An antibody Fv against a putative acyl-CoA-binding protein

The surface covered by the binder comprised two helical stretches and neighbouring loops of a putative acyl-CoA-binding protein from Neoptera. It combined a hydrophobic patch with a charged edge.

Target sequence: MHVITLKEKFRWAAENVKNLKEKPNEDELLEIYALYKQAEFGDCNNPQPNFLDFIGIAKWLSWNSKKGLPSENAMEEYIKHTEAIVKKYGLKE

Starting design: VH: QVQLVESGGNVVQPGRSLRLSCTASGFTFNSLFFHWVRQAPDKGLEWVAIIFTRGSYFFYADSVKGRFTISRDNSKDTLYLQMNSLRAEDTAVYYCAKSSFDLDQDYGMDVWGQGTTVTVSS VL: DIQMTQSPSTLSASVGDRVTITCRASQSVSNDLAWYQQKPGKAPKLLIYKASTLQSGVPSRFSGSGSGTEFTLTISGLQPDDFATYYCQQAYLGNTFGQGTKVEIK

The predicted pose of the binder on its target:
Amino acid sequence: MHVITLKEKFRWAAENVKNLKEKPNEDELLEIYALYKQAEFGDCNNPQPNFLDFIGIAKWLSWNSKKGLPSENAMEEYIKHTEAIVKKYGLKE
Amino acid sequence: QVQLVESGGNVVQPGRSLRLSCTASGFTFNSLFFHWVRQAPDKGLEWVAIIFTRGSYFFYADSVKGRFTISRDNSKDTLYLQMNSLRAEDTAVYYCAKSSFDLDQDYGMDVWGQGTTVTVSS
Amino acid sequence: DIQMTQSPSTLSASVGDRVTITCRASQSVSNDLAWYQQKPGKAPKLLIYKASTLQSGVPSRFSGSGSGTEFTLTISGLQPDDFATYYCQQAYLGNTFGQGTKVEIK
Repeated sequence: MHVITLKEKFRWAAENVKNLKEKPNEDELLEIYALYKQAEFGDCNNPQPNFLDFIGIAKWLSWNSKKGLPSENAMEEYIKHTEAIVKKYGLKE
Repeated sequence: QVQLVESGGNVVQPGRSLRLSCTASGFTFNSLFFHWVRQAPDKGLEWVAIIFTRGSYFFYADSVKGRFTISRDNSKDTLYLQMNSLRAEDTAVYYCAKSSFDLDQDYGMDVWGQGTTVTVSS
Repeated sequence: DIQMTQSPSTLSASVGDRVTITCRASQSVSNDLAWYQQKPGKAPKLLIYKASTLQSGVPSRFSGSGSGTEFTLTISGLQPDDFATYYCQQAYLGNTFGQGTKVEIK
């Protein structure tokens, strides 16, 4: 009997959000973006983007807000948020 | 539906201060860009300031930097523009606007208030 | 900072005409360009975002095209409701509006 690993659930969650019927709102997008980056790469070590790159700043601030969150905890939170998003918006066939 | 309403426009003398308010309804205040945009009489639109309501980011046009401060009240769906050291060239209709985006591209300012008029004259 | 230049500044047209307004950026803004309509005493209204995507509720006679540094707004079959001032706006780096194009009745 194969037990589905945390990494397998995380990968499946990442694929599901690519296949949503509708685009999530900005708060939902930034949250799962930040959790994905934290899970894959750890703490943000990137310099702050150009001050005039407002979307880049929003992304950078969101990832930095996860500083210190361990990869496995970030995966768990990512799965939780993406499952809620899938329930809210539905998947394409 | 989503709405923005500005208030606080007035007639003031140069050098005085004025605070504008922008009250939002019908959407979550988090993770949004809010802007102040002004329009002098018979002139075009001039962007003034932006606030990102998640993560405490704000930025100003050079023409108002150091004199104007954008802020929000966490207990209300209200944004403010504090305008200090007002000049005649600050005379304009001031609009509050909200913009949308995805992780890659801006979707424009899709919600605007009706504007509030500021007149700076002796 | 990125300057946005519209042409023409003023345009006279008749109902039914095809109208074209051009917006040029001083450097590439990719597709981060929006078009707005403004009538006297009213707030601007978003028509087009991402250079060519029509905002919900905007009539299909409005269309946008271009990328990088040169963009056009086209009104096919001008209606009485379309006499207004039109602004382009880049959001690639900062926010910059064009100076506006007034569309007047001929």

All structures and outcomes described here were computed predictions, and none was tested experimentally. Numbering is sequential along each chain; binder residues are marked VH or VL, and unmarked residues are the target's. The patch included Leu30, Phe51, Leu52, Phe54 and Ile55, and the edge Lys23, Glu26, Asp27 and Glu31. Each trial was built on and compared with the working design, the best up to that point.

In trial 1, the binder bearing VH p.Asn30Ser + VH p.Thr53Arg + VL p.Asn95His was predicted to engage the target far less tightly than the starting design. VH Arg53 formed a new salt bridge with Asp27 and VL His95 packed against Phe54, while VH Ser30 gave up only a marginal contact with Asp27. These contacts did not explain the loss, and the changes were discarded.

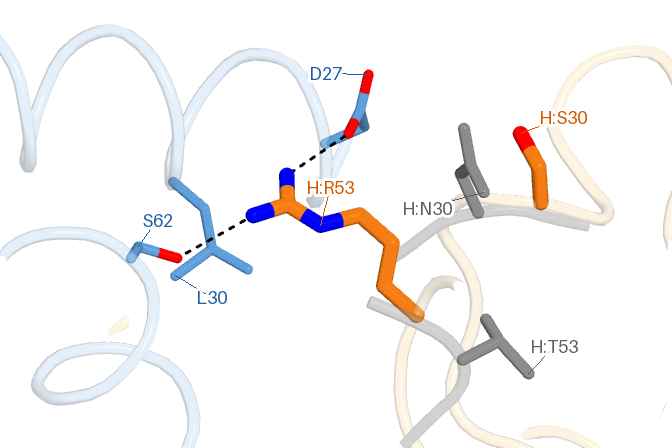
VH p.Thr53Arg + VH p.Asn30Ser near Asp27, Leu30 and Ser62, with old side chains in gray, new ones in orange and target residues in blue. Here and below, any dashes link polar atoms that lie close in one sampled model; a bond that most other predictions lack is treated as absent in the text.

In trial 2, on acquiring VL p.Ala91Thr + VL p.Asn95His, the binder was expected to form a more stable complex. In CDR-L3, VL His95 rested against Phe54, which the asparagine had only grazed, whereas VL Thr91 made no steady contact. Elsewhere, VH Lys98 gained a salt bridge with Glu26. Packing between the two rings plausibly helped, although the histidine was not tested alone. Both changes entered the working design.

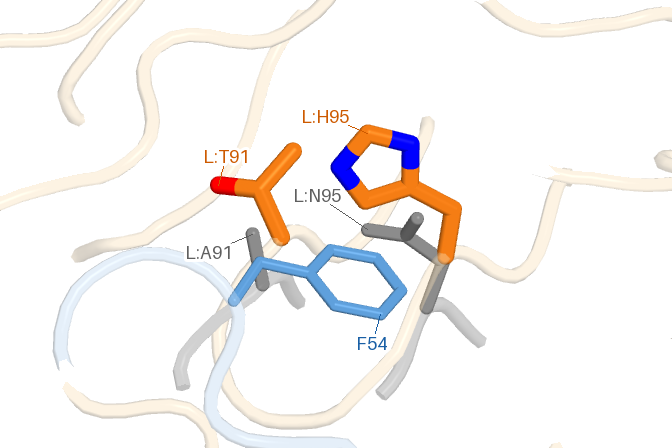
VL p.Asn95His + VL p.Ala91Thr, shown with Phe54.

Trial 3 marked VH p.Asn30Arg + VH p.Tyr57Trp + VH p.Phe58Val as probably neutral. VH Arg30 gained a salt bridge with Asp27. In CDR-H2, VH Trp57 kept the tyrosine's hydrophobic contacts but lost its hydrogen bond to the Phe51 backbone, and VH Val58 stayed off the target. Gains and losses may have cancelled, and the set was not kept.

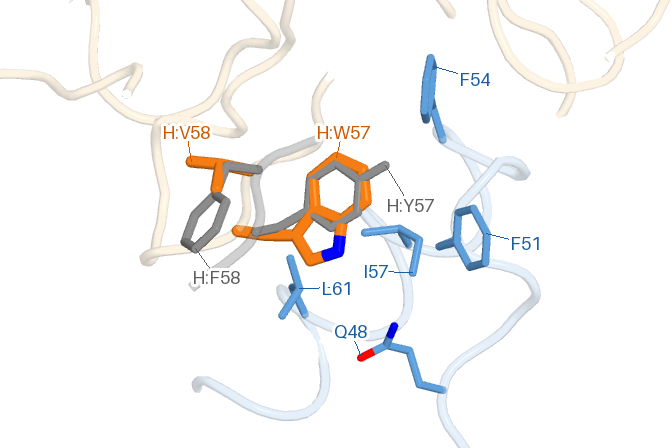
VH p.Tyr57Trp + VH p.Phe58Val, shown with Phe51, Phe54, Ile57 and Leu61.

In trial 4, the binder bearing VH p.Ser31Ala + VH p.Arg54Asp + VH p.Gln105Ser was predicted to bind about as tightly as the working design, which was retained. VH Ala31 lost the serine's hydrogen bond to Asp27, and VH Asp54 lost the arginine's salt bridge with Glu31. These polar contacts may have been worth little, as often happens where water competes for them.

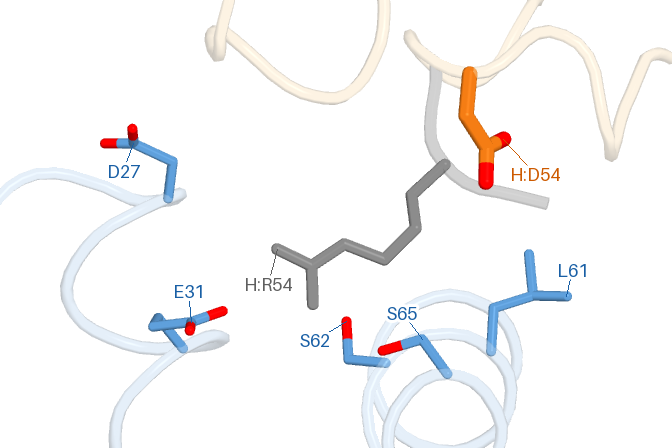
VH p.Arg54Asp, shown with Asp27, Glu31 and Ser62.

With VH p.Tyr107Val + VL p.Gly94Leu in trial 5, the complex was expected to be far less stable, and the pair was rejected. VH Tyr107 had hydrogen-bonded to Lys23, and VL Gly94 had made a backbone-to-backbone hydrogen bond with Leu52. Leucine might obstruct the close approach that glycine allows, but the binder could not be placed reliably enough to tell.

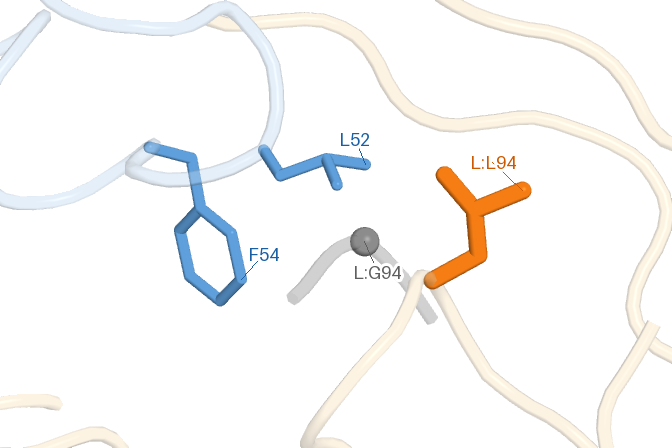
VL p.Gly94Leu, shown with Leu52 and Phe54.

In trial 6, VH p.Thr28His + VH p.Phe33Trp + VH p.Leu103Tyr gave what was predicted to be a far worse binder, again of uncertain placement. Previously, VH Phe33 had lain against Phe54 and Ala58, and VH Leu103 against Leu29, Leu30 and Tyr33. Larger rings may have crowded either site. The working design was unchanged.

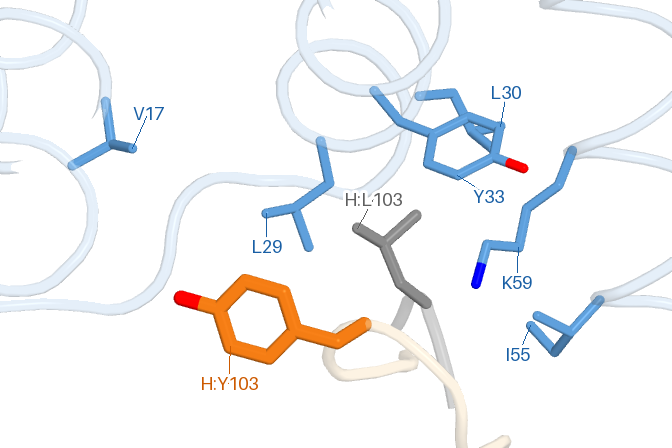
VH p.Leu103Tyr, shown with Leu29, Leu30, Tyr33 and Lys59.

In trial 7, the binder bearing VH p.Leu32Pro + VH p.Gln105Ser was predicted to engage the target more tightly. In CDR-H1, the leucine had packed only against Glu26, whereas VH Pro32 also reached Asp27 and Leu30. VH Ser31 lost its hold on Asp27, and VH Phe101 gained a backbone hydrogen bond to Lys23. VH Ser105, like the glutamine, merely brushed Ile55. The rigid proline may have settled its loop against the helix, although its effect was not isolated. Both changes were carried forward.

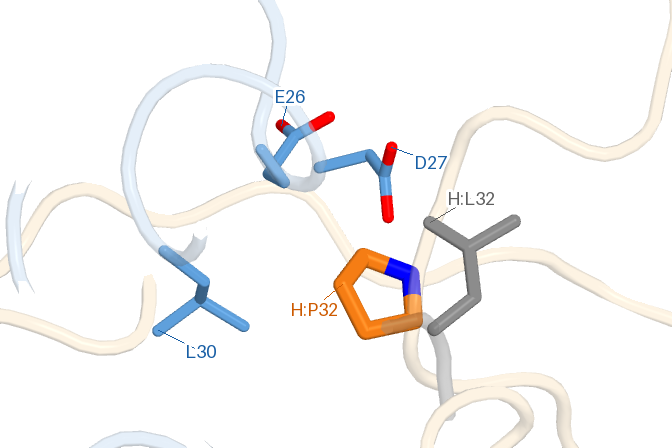
VH p.Leu32Pro, shown with Glu26, Asp27 and Leu30.

Once the binder acquired VH p.Phe59Tyr + VH p.Ser100His + VH p.Leu103Asn in trial 8, the modelled complex was far less stable. VH Tyr59 preserved its predecessor's packing, and VH His100 added a hydrogen bond to Glu26. In CDR-H3, VH Asn103 kept the backbone hydrogen bond to Lys59 but left Leu29 and Tyr33, suggesting that a polar amide suited this hydrophobic site poorly. The set was dropped.

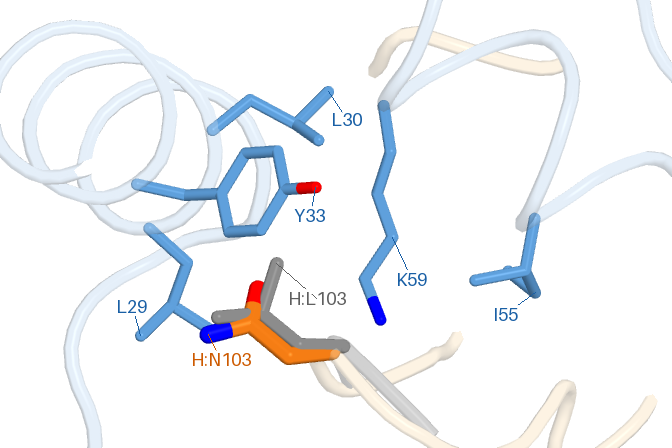
VH p.Leu103Asn, shown with Leu29, Tyr33 and Lys59.

Trial 9 identified VH p.Thr53Arg + VH p.Ser100Glu as probably much worse for predicted binding, and neither was kept. VH Glu100 placed a negative charge beside Glu26, where the serine had been small and neutral, so repulsion may have contributed. VH Arg53 gained a salt bridge with Asp27, but VH Arg54 lost its own, and both VH Phe52 and VH Arg54 withdrew from Leu30.

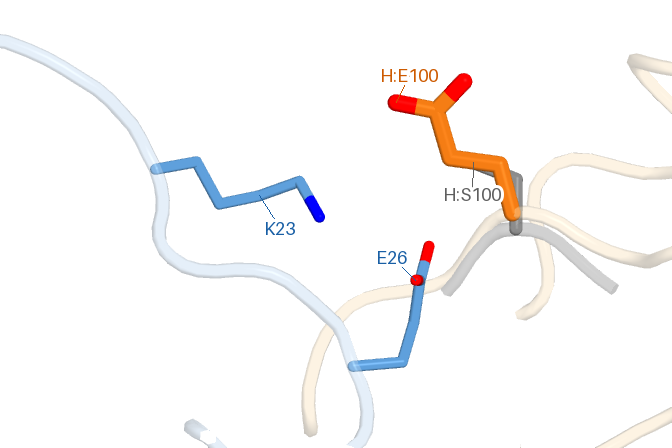
VH p.Ser100Glu, shown with Lys23 and Glu26.

In trial 10, the binder bearing VH p.Phe29Ser + VH p.Asn30Ser + VH p.Thr53Arg was predicted to bind about as tightly as the working design, and did not replace it. VH Ser29 skimmed Asp27, VH Ser30 added a backbone hydrogen bond with Glu26, and VH Arg53 again paired with Asp27. The arginine was thus tolerated in this setting, but the added polar contacts brought no evident gain.

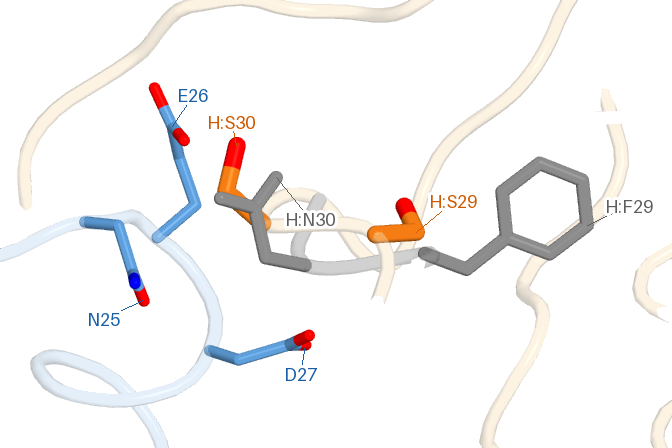
VH p.Asn30Ser + VH p.Phe29Ser, shown with Asn25, Glu26 and Asp27.

With VH p.Phe34Met + VH p.Arg54Asp + VL p.Asp32Asn in trial 11, the complex was expected to be about as stable as before. Of the replaced residues, only VH Arg54 had steadily contacted the target, and the aspartate abandoned its salt bridges with Asp27 and Glu31. These seemed dispensable, though renewed packing of VH Phe33 against Ile55 and VH Trp47 against Phe54 may have compensated. The working design stood.

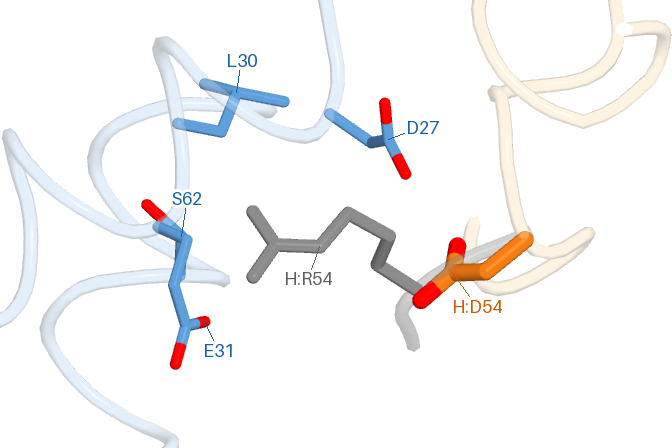
VH p.Arg54Asp, shown with Asp27, Leu30, Glu31 and Ser62.

In trial 12, VH p.Phe33Leu + VH p.Arg54Asp + VH p.Ser56Asn yielded a binder predicted to be better. VH Leu33 only grazed Phe54 and Ala58, against which the phenylalanine had packed, and neither VH Asp54 nor VH Asn56 made steady contact. However, VH His35, VH Trp47 and VH Phe52 all gained packing against Phe54. The smaller leucine may have let that ring settle among them, although no change could be credited alone. All three joined the working design.

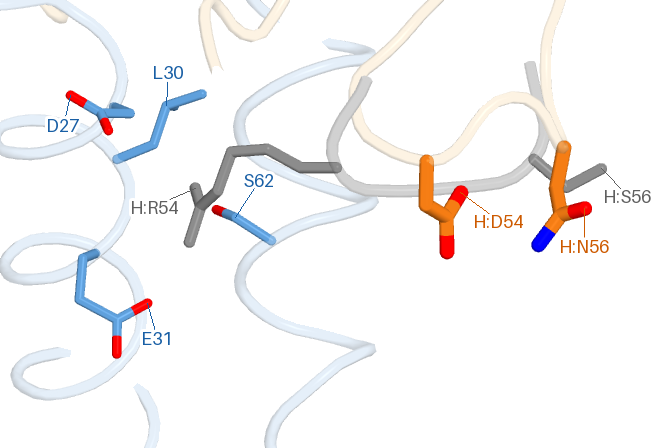
VH p.Arg54Asp + VH p.Ser56Asn, shown with Asp27, Leu30, Glu31 and Ser62.

In trial 13, the binder bearing VH p.Ser31Ala + VH p.Ser100Leu roughly matched the working design in predicted affinity and was not adopted. Like the serines they replaced, VH Ala31 had no steady partner and VH Leu100 hardly reached Glu26. The leucine showed that a larger side chain could be accommodated there.

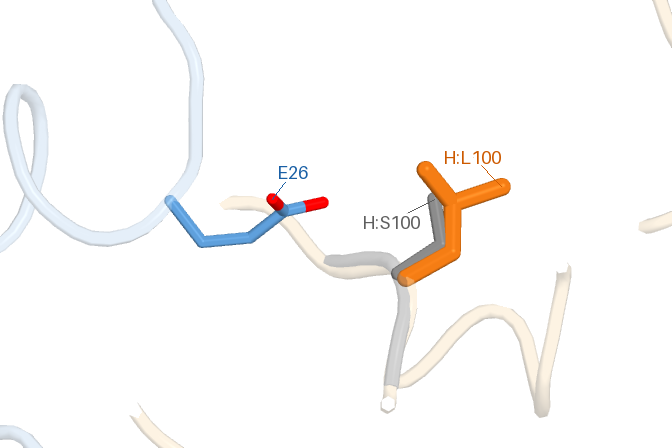
VH p.Ser100Leu, shown with Glu26.

On acquiring VH p.Ile50Val + VH p.Tyr107Gln + VL p.His95Val in trial 14, the binder was expected to form a far less stable complex. Both valines still touched Phe54, and VH Gln107 still lay against Lys23, so no lost partner explained the decline. The smaller side chains may have enclosed Phe54 less snugly. The changes were rejected.

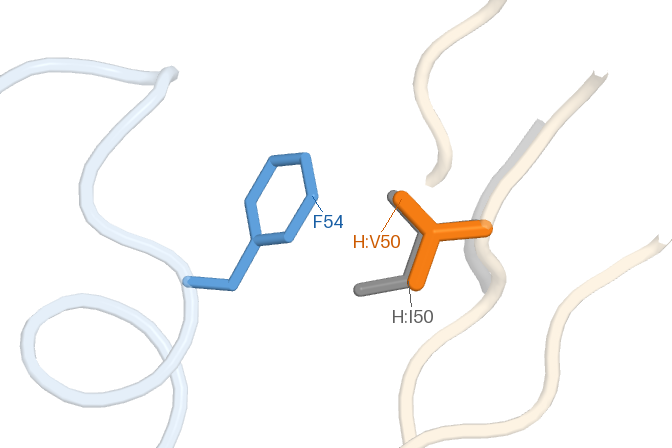
VH p.Ile50Val, shown with Phe54.

Trial 15 marked VH p.Phe59Arg + VH p.Tyr107Gln as worse for predicted binding, and both were set aside. VH Arg59 remained against Phe51, while VH Gln107 exchanged the tyrosine's packing against Lys23 for a hydrogen bond. Flexible polar chains may have been poor substitutes for broad aromatic surfaces at either site.

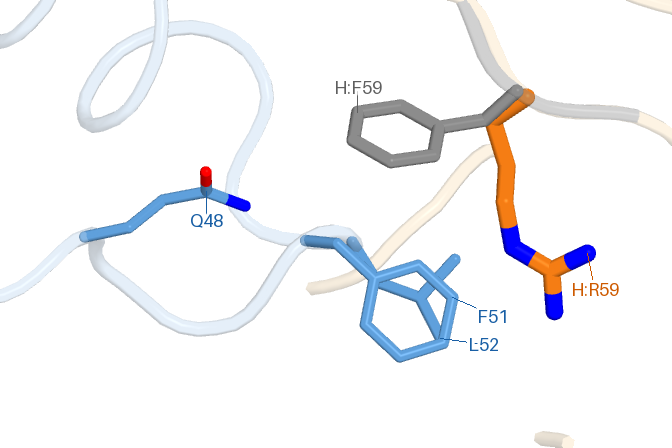
VH p.Phe59Arg, shown with Gln48, Phe51 and Leu52.

In trial 16, the binder bearing VH p.Phe52Val + VH p.Ser100Arg + VH p.Tyr107Asp was predicted to engage the target far less tightly. VH Phe52 had spanned Phe54, Ile57, Ala58 and Leu61, whereas the valine reached only Ala58. VH Arg100 packed against Glu26 and VH Asp107 formed a salt bridge with Lys23, but these apparently could not offset the lost hydrophobic cover. The working design was retained.

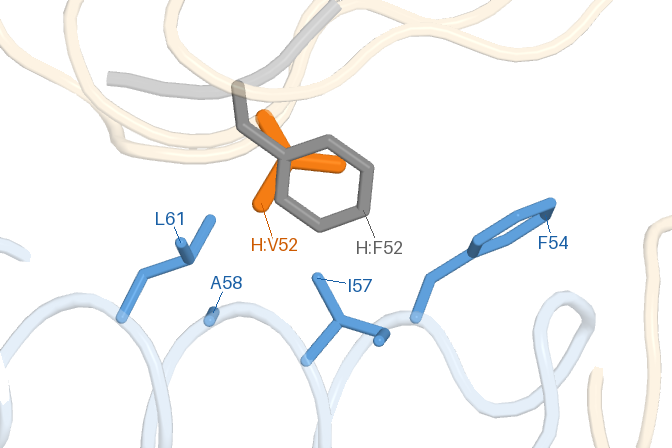
VH p.Phe52Val, shown with Phe54, Ile57, Ala58 and Leu61.

With VH p.Ser99Arg + VH p.Ser105Tyr + VH p.Asp106Met in trial 17, the complex was expected to be far less stable. VH Met106 added Phe54 to the aspartate's contact with Ile55, while VH Arg99 and VH Tyr105 made only glancing contacts. Meanwhile, VH Pro32 lost Glu26, Asp27 and Leu30, suggesting that a bulkier CDR-H3 displaced CDR-H1. The set was discarded.

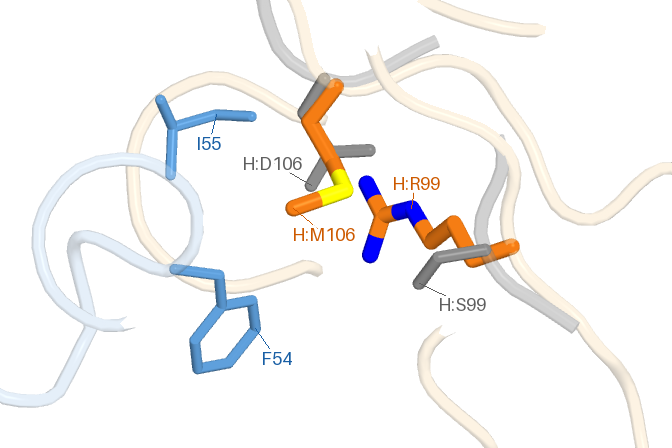
VH p.Asp106Met + VH p.Ser99Arg, shown with Phe54 and Ile55.

The best design overall came from trial 12 and combined VH p.Leu32Pro + VH p.Phe33Leu + VH p.Arg54Asp + VH p.Ser56Asn + VH p.Gln105Ser + VL p.Ala91Thr + VL p.Asn95His. It was predicted to bind far better than the starting design, with a confidently modelled interface.

Final design: VH: QVQLVESGGNVVQPGRSLRLSCTASGFTFNSPLFHWVRQAPDKGLEWVAIIFTDGNYFFYADSVKGRFTISRDNSKDTLYLQMNSLRAEDTAVYYCAKSSFDLDSDYGMDVWGQGTTVTVSS VL: DIQMTQSPSTLSASVGDRVTITCRASQSVSNDLAWYQQKPGKAPKLLIYKASTLQSGVPSRFSGSGSGTEFTLTISGLQPDDFATYYCQQTYLGHTFGQGTKVEIK

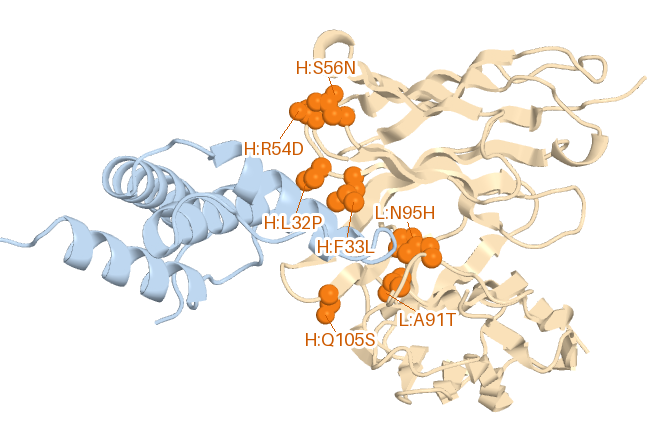
The whole final complex, with the target in pale blue, the binder in pale orange and side chains that differ from the start as orange spheres.

The predictions favored close hydrophobic packing, although changes always came in groups and individual roles remained inferences. Phe54 was best enclosed by VH His35, VH Trp47, VH Ile50, VH Phe52 and VL His95, with a modest leucine at VH 33. Aromatic side chains were favored at VH 52 over the helix, VH 59 against Phe51 and VH 107 beside Lys23. So were proline at VH 32, leucine at VH 103 against Leu29 and Tyr33, and glycine at VL 94 against the Leu52 backbone. VH Phe101 and VH Lys98 held Glu26 but were never varied.

The predictions gave little reason to add salt bridges to Asp27 or preserve the one to Glu31. They disfavored sets that shrank VH Ile50, VH Phe52 or VL His95, replaced VH Leu103, VH Tyr107 or VL Gly94, put a charged residue or histidine at VH 100, or loaded CDR-H3 with several bulkier side chains.